Engineer: The target is an HtaA domain-containing protein from Salinibacterium, possibly just one domain of it: MSERTDATVSTPADTKLPGLIWGVKGSFVRYVSGTGGDVRVAEGAASVDGLLFFPLLDQSDFELATARGTIRFGGNVHFSGHFGALDLTLAEPWLESDERGAVISADTGVAGRVPLVALGGAETLLEGEHIVWAEVETRMLPDAAPLFNGVYGTGERFDALTLRVLAR

The starting minibinder is: MSAKEQLLEILNKVIGSEDEKEFEERLKELEEFEEYLKKNDDVDDDEKKRLLKYIRIQKKYVKKMIEEIRNQ

Computed backbone of the complex, before any changes:
Amino acid sequence: MSERTDATVSTPADTKLPGLIWGVKGSFVRYVSGTGGDVRVAEGAASVDGLLFFPLLDQSDFELATARGTIRFGGNVHFSGHFGALDLTLAEPWLESDERGAVISADTGVAGRVPLVALGGAETLLEGEHIVWAEVETRMLPDAAPLFNGVYGTGERFDALTLRVLAR
Amino acid sequence: MSAKEQLLEILNKVIGSEDEKEFEERLKELEEFEEYLKKNDDVDDDEKKRLLKYIRIQKKYVKKMIEEIRNQ
């Protein structure tokens, strides 16, 4: 008998892989799926239990001691709906952190790289050889508003996210 | 404003809806627009059929959301 359950259930390795785990905005994703739209993942991104996973690509520009610099994640997620009027790509999300705080930006295709959300404070956790910031609160940044057809205002709470990177 | 554009404005409000009252308002807006569209002779018949089909999909989704919220 196979130990595998089905194709939508990830292996235990997904909870241990370095990357970004994020639902983006749950009500938005639920709407797209619930009205016949499409949510497509590519380039190493995955969708598990309503959450998106973006694999860690590069943390060489990030200083762990100061929590400053850039962490680059991979993956491509595409949302479509509204007779094509809803057409959103989020690719290669980056954490960008400086003394003013941290944001997640993503490549959105035609609009280029857009800062999406500002991150709240989070406790730094050590889990084996990984550093984890779990359930980090997010708030939408103004440049992201057109990506969602102006549905959300600046500062709207988006889904909390989890970052897992290498401790070295 | 075209009929498609008017529908898209309602659909953006559906995306932004979160509580039962908001979804109930969206359902009423969809039903009113559906009736308006059925009586509008200026909209091409094929486009009218496409828009009415999409309204039905949206109403089904909104009704499902109302039921899920009521059952929480």

Analyst: All structures and binding effects here are computed, not measured.

Engineer: The first variant is L8Y+I57N. The binder's Leu8 packs against the target's His82, Phe83 and Ala85, and its Ile57 against Thr35. What is the binding consequence?

Analyst: Greatly reduced predicted binding, so the starting design remains the parent. Tyr8 keeps Phe83 and Ala85 but misses His82, while Asn57 finds no lasting partner. Polar asparagine may be a poor replacement for isoleucine's nonpolar packing, though either substitution could be responsible.

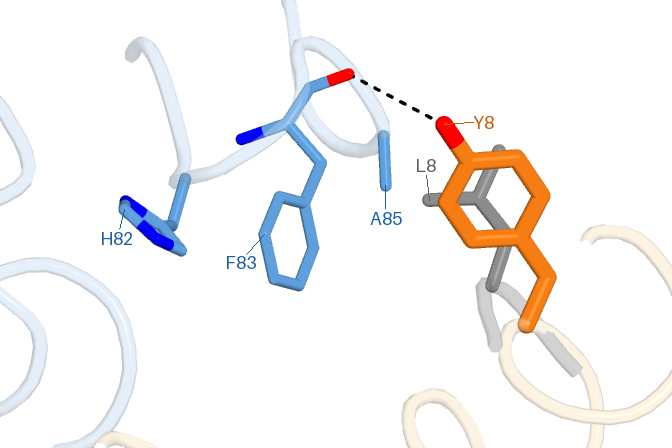
L8Y beside target His82, Phe83 and Ala85, with the old side chain gray, the new one orange and target residues blue. Only one of the repeated predictions is pictured each time, with dashes for its possible hydrogen bonds; some don't hold up in repeat predictions, and the text doesn't count them.

Engineer: L7E+L8M changes that same Leu8 and its first-helix neighbour Leu7, which rests on target Phe83. Is the effect on affinity positive, negative or null?

Analyst: Negative, by prediction. Glu7 hydrogen-bonds to target His82, and Met8 touches only Ala85. Both leave Phe83, as does binder Lys4, and binder Asn12 loses its hydrogen bond to His82. The new polar contact apparently cannot repay these losses.

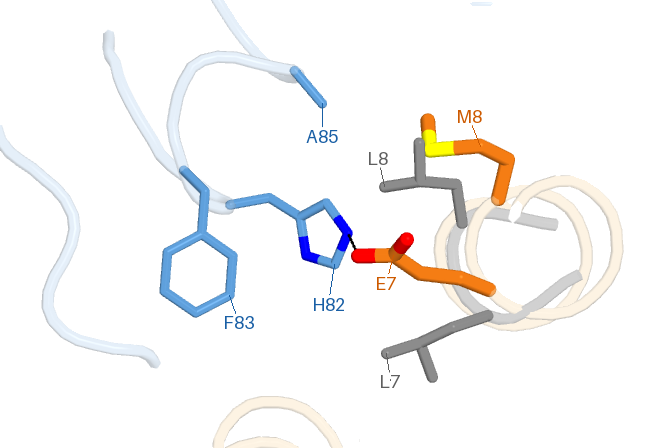
L7E and L8M with target His82, Phe83 and Ala85.

Engineer: In L11E+E18L, the binder gives up Leu11, which lies against target His82, and loop residue Glu18, which forms a salt bridge with target Lys25 but sits near the like-charged Glu156. Keep or drop?

Analyst: Drop it; predicted binding suffers badly, and no reliable complex emerges. Putting a charge into a packed site while removing a salt bridge could be costly on both counts.

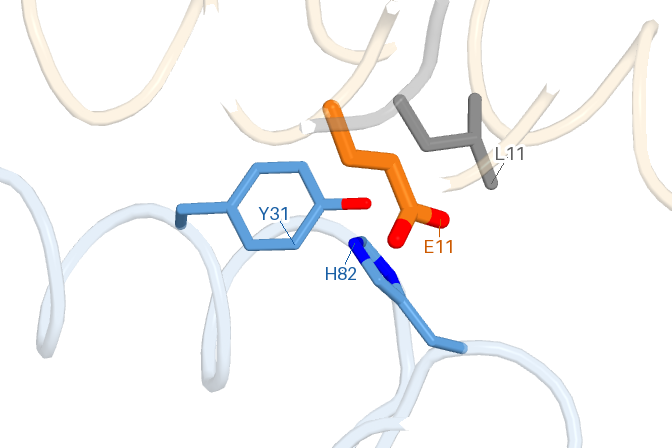
L11E overlaid on the parent's pose, near target Tyr31 and His82.

Engineer: L11M+M65Y replaces Leu11 again, plus third-helix Met65, which leans on target Arg30. Would dropping it mean missing a better binder?

Analyst: No, expected binding declines steeply, leaving the docking uncertain. Methionine stays hydrophobic at 11, while a rigid tyrosine may fit poorly against Arg30, but this pair cannot separate their effects.

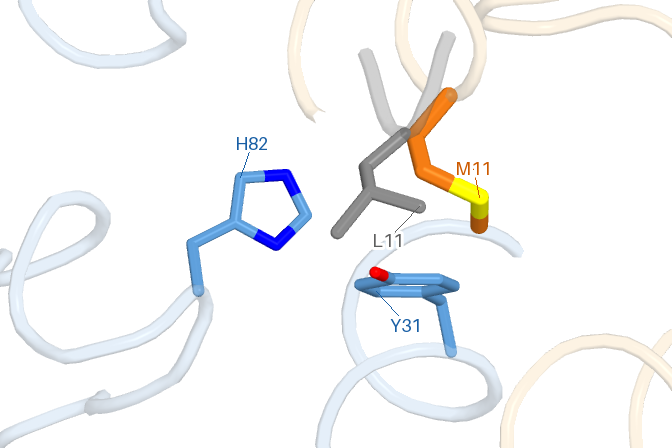
L11M superimposed on the parent's pose, with target Tyr31 and His82.

Engineer: Y54L+Y61L swaps two third-helix tyrosines. Tyr54 contacts target Phe83, and Tyr61 covers target Tyr31, Gly34 and Thr35. Is it worth synthesizing for tighter binding?

Analyst: No, it is predicted to bind far worse, without a dependable binding mode. Glycine leaves a flat spot on the target's helix, which a ring plausibly covers better than branched leucine does.

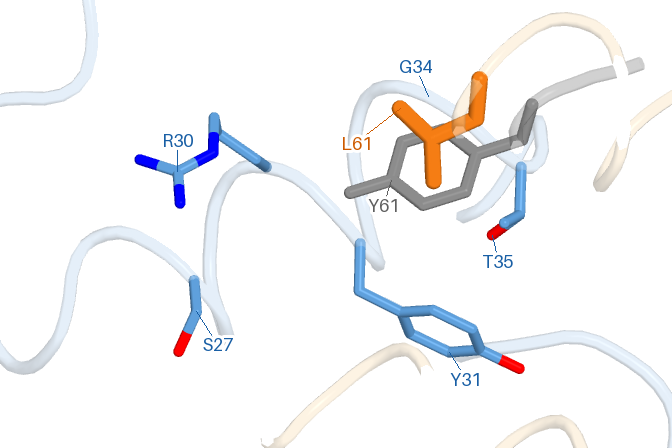
Y61L with target Ser27, Arg30, Tyr31, Gly34 and Thr35.

Engineer: Next is R50E+Q58H, also in the third helix. Arg50 only grazes target Phe83, while Gln58 packs against and hydrogen-bonds to target Tyr31. What happens to binding?

Analyst: Predicted binding is enhanced, and this becomes the parent. His58 preserves both interactions with Tyr31 and adds target Thr35, and binder Tyr61 now reaches Arg30. Glu50 makes no persistent contact. Histidine's polar ring probably helps by adding packing without sacrificing the hydrogen bond, although the charge reversal may contribute.

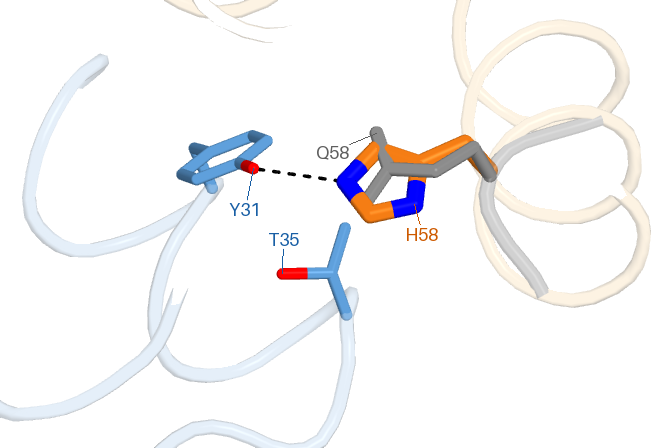
Q58H against target Tyr31 and Thr35.

Engineer: In this parent, Leu7 touches target Phe83, and Leu11 touches both His82 and Phe83. Is L7V+L11E positive, negative or null?

Analyst: The computed effect is negative. Shorter Val7 falls out of contact, and Glu11 trades its packing for a hydrogen bond to target Tyr31. Binder Leu8, Asn12 and Ile15 all lose His82. Both Glu11 variants fare worse, suggesting this site prefers a nonpolar residue.

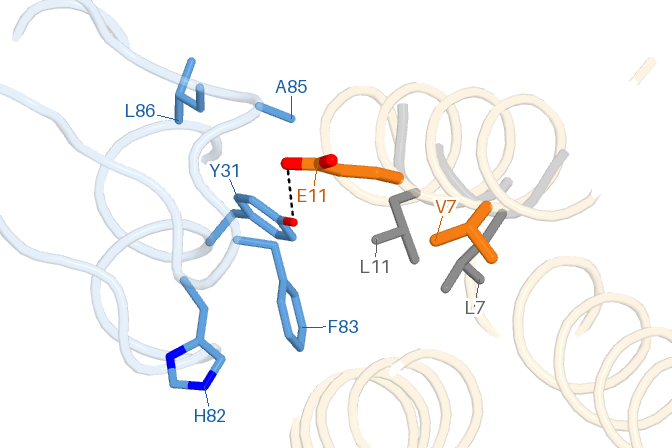
L7V and L11E among target Tyr31, His82, Phe83, Ala85 and Leu86.

Engineer: V14F+I57N alters the binder's Val14, which meets target Tyr31, and Ile57, which meets Thr35. Would you keep it?

Analyst: Drop it; modelled binding falls sharply and the complex cannot be placed reliably. Phenylalanine may crowd Tyr31. I57N also features in two large losses now, making it suspect, though it never appears alone.

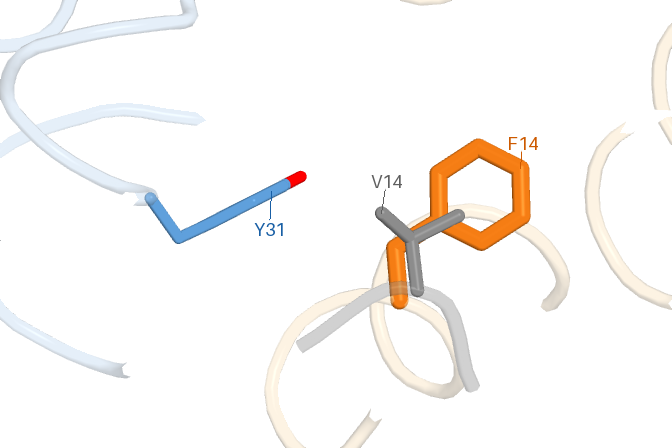
V14F next to target Tyr31.

Engineer: L8H+G16N replaces Leu8, still on target His82, Phe83 and Ala85, and Gly16, which just brushes target Val151. Would I miss a better binder by skipping it?

Analyst: No, predicted binding drops heavily. Asn16 packs against Val151 and binder Tyr54 gains His82, but His8 disengages. The binder also loses Asn12's hydrogen bond to His82 and Tyr61's contact with Arg30. Histidine may be too polar to replace leucine's packing here.

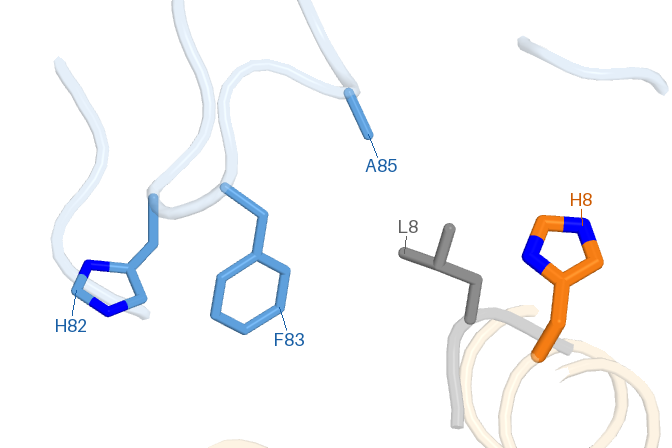
L8H near target His82, Phe83 and Ala85.

Engineer: L11I+Y61L changes Leu11, on target His82 and Phe83, and Tyr61, spanning target Arg30, Tyr31, Gly34 and Thr35. Is it worth making?

Analyst: No, it is expected to bind much worse, with no trustworthy pose. A second large loss involving Leu61 supports the need for a ring there, though isoleucine's branching near the backbone could also disturb position 11.

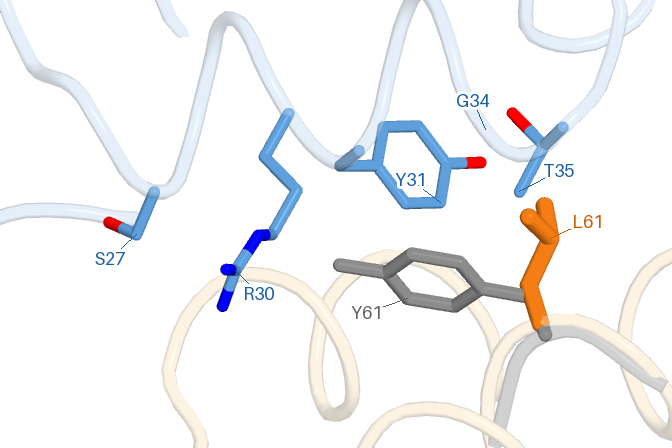
Y61L placed on the parent's pose, with target Ser27, Arg30, Tyr31, Gly34 and Thr35.

Engineer: How does K4M+E18K affect binding? The binder's Lys4 lies on target Phe83, and its Glu18 is near the target's negative Glu156.

Analyst: Predicted binding is greatly reduced, and the pose is unresolved. Lysine might seem a match for Glu156, but target Lys25 is also nearby and could repel it. Met4's share is unknown.

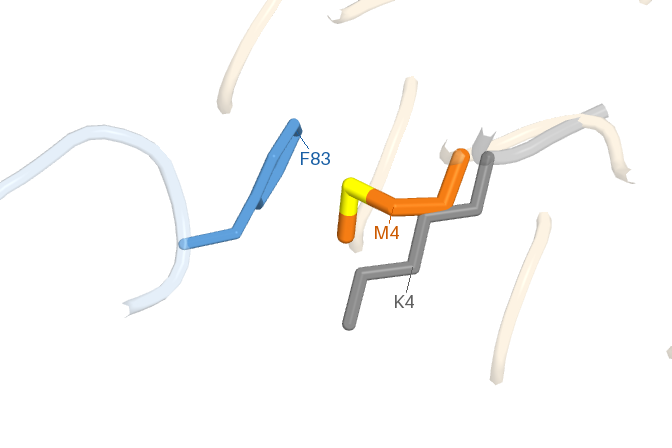
K4M mapped onto the parent's pose beside target Phe83.

Engineer: In I15M+Y61F, first-helix Ile15 starts against target Tyr31, His82 and Val151, and Tyr61 against the Arg30 to Thr35 patch. Positive, negative or null?

Analyst: Positive in the predictions, making this the new parent. Met15 keeps those partners and adds target Phe28, likely because its longer, flexible chain reaches further into the hydrophobic pocket. Phe61 retains all of tyrosine's contacts, so the hydroxyl looks dispensable. Binder Glu18 gains Ser27, while Leu8 loses His82. Neither substitution can take sole credit.

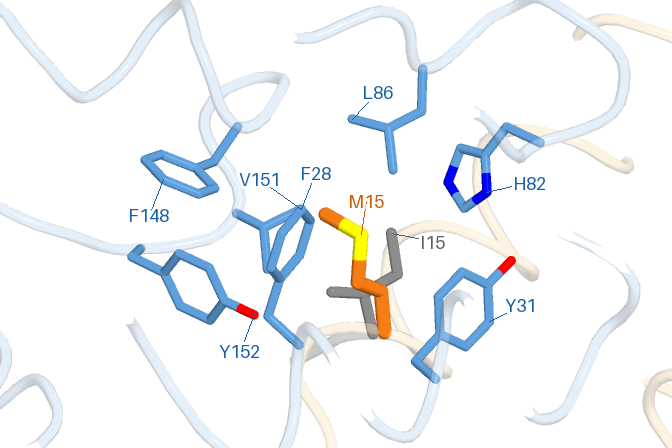
I15M surrounded by target Phe28, Tyr31, His82, Leu86, Phe148, Val151 and Tyr152.

Engineer: The binder's Leu8 now touches only target Ala85, and its Tyr54 still meets Phe83. Keep or drop L8Y+Y54V?

Analyst: Either way; predicted binding hardly shifts, so the parent stays. Tyr8 keeps Ala85 and hydrogen-bonds to target Asn149, but binder Asn12 loses its bond to that residue and Met15 loses His82. The exchange may simply balance out. Val54 still reaches Phe83, so a ring seems optional at 54.

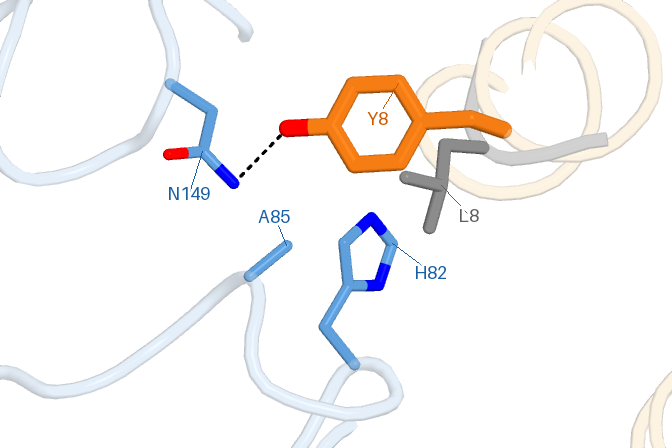
L8Y with target His82, Ala85 and Asn149.

Engineer: L8F+V14P replaces Leu8, on target Ala85, and Val14, on target Tyr31. Would leaving it out cost me a better binder?

Analyst: No, computed binding declines severely, with no credible docking. Since position 8 has just accommodated a ring, proline is the likelier cause: it lacks a backbone amide hydrogen and could distort the first helix.

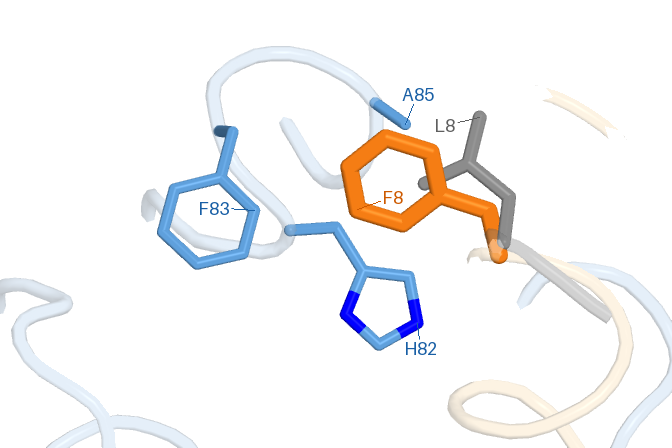
L8F overlaid on the parent's pose, by target His82, Phe83 and Ala85.

Engineer: L11M+Y54F changes two binder residues that both contact target Phe83. Is it worth synthesizing for tighter binding?

Analyst: Probably not; predicted binding looks unchanged, and the parent stands. Both retain Phe83, and Met11 adds His82. Binder Lys4 and Leu8 regain Phe83, and Leu8 also His82, but Met15 loses His82 and His58 loses Phe83. Packing seems merely redistributed. Tolerance of Met11 here points toward M65Y in the earlier loss, although the parent differed.

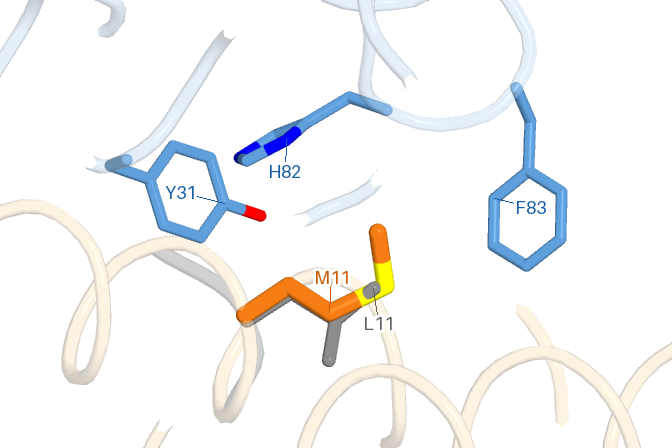
L11M with target Tyr31, His82 and Phe83.

Engineer: What does E18K+Y54M do to binding? Binder Glu18 now pairs with target Lys25 and hydrogen-bonds to Ser27, still near Glu156, while Tyr54 rests on Phe83.

Analyst: It greatly reduces predicted binding, and no convincing complex forms. Lys18 would replace the salt bridge with repulsion. It appears in two large losses, whereas position 54 accepts valine and phenylalanine, so charge reversal is the stronger suspect.

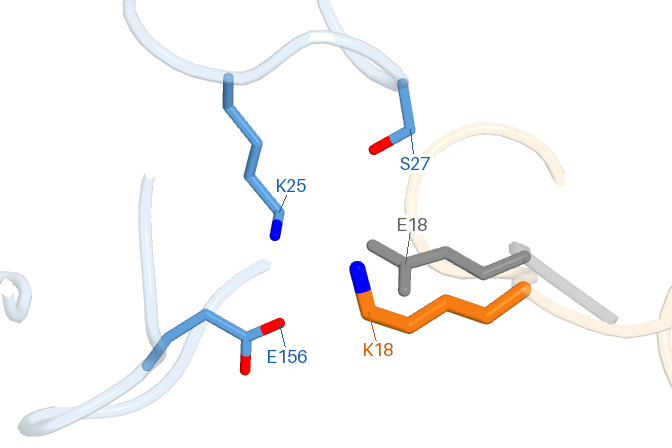
E18K superimposed on the parent's pose, near target Lys25, Ser27 and Glu156.

Engineer: Which design is best overall?

Analyst: The one carrying I15M+R50E+Q58H+Y61F, predicted to bind far better than the start, with a confidently modelled interface: MSAKEQLLEILNKVMGSEDEKEFEERLKELEEFEEYLKKNDDVDDDEKKELLKYIRIHKKFVKKMIEEIRNQ

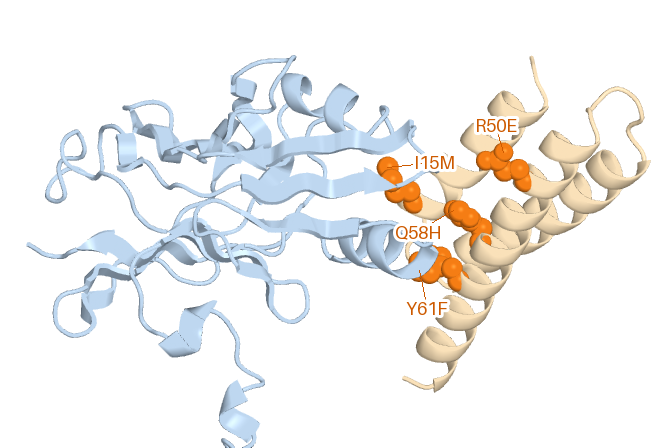
The final complex, with the target pale blue, the binder pale orange and side chains that differ from the start as orange spheres.

Engineer: What does this target want from a binder?

Analyst: The predictions favor two helices packing around the target's Tyr31, His82 and Phe83. On the binder's first helix, that means methionine at 15 reaching Phe28, leucine or methionine at 11, compact valine at 14, and Asn12 hydrogen-bonding to His82 and Asn149. Loop residue Glu18 should stay acidic for Lys25.

On the third helix, they favor histidine at 58 against Tyr31, an aromatic ring at 61 over Gly34, isoleucine at 57 on Thr35 and methionine at 65 on Arg30. Positions 8 and 54 allow some variety among largely hydrophobic side chains.

They disfavor glutamate at 7 or 11, histidine at 8, proline or phenylalanine at 14, lysine at 18, asparagine at 57, leucine at 61 and tyrosine at 65. Because every substitution comes paired with another, these individual preferences remain inferences.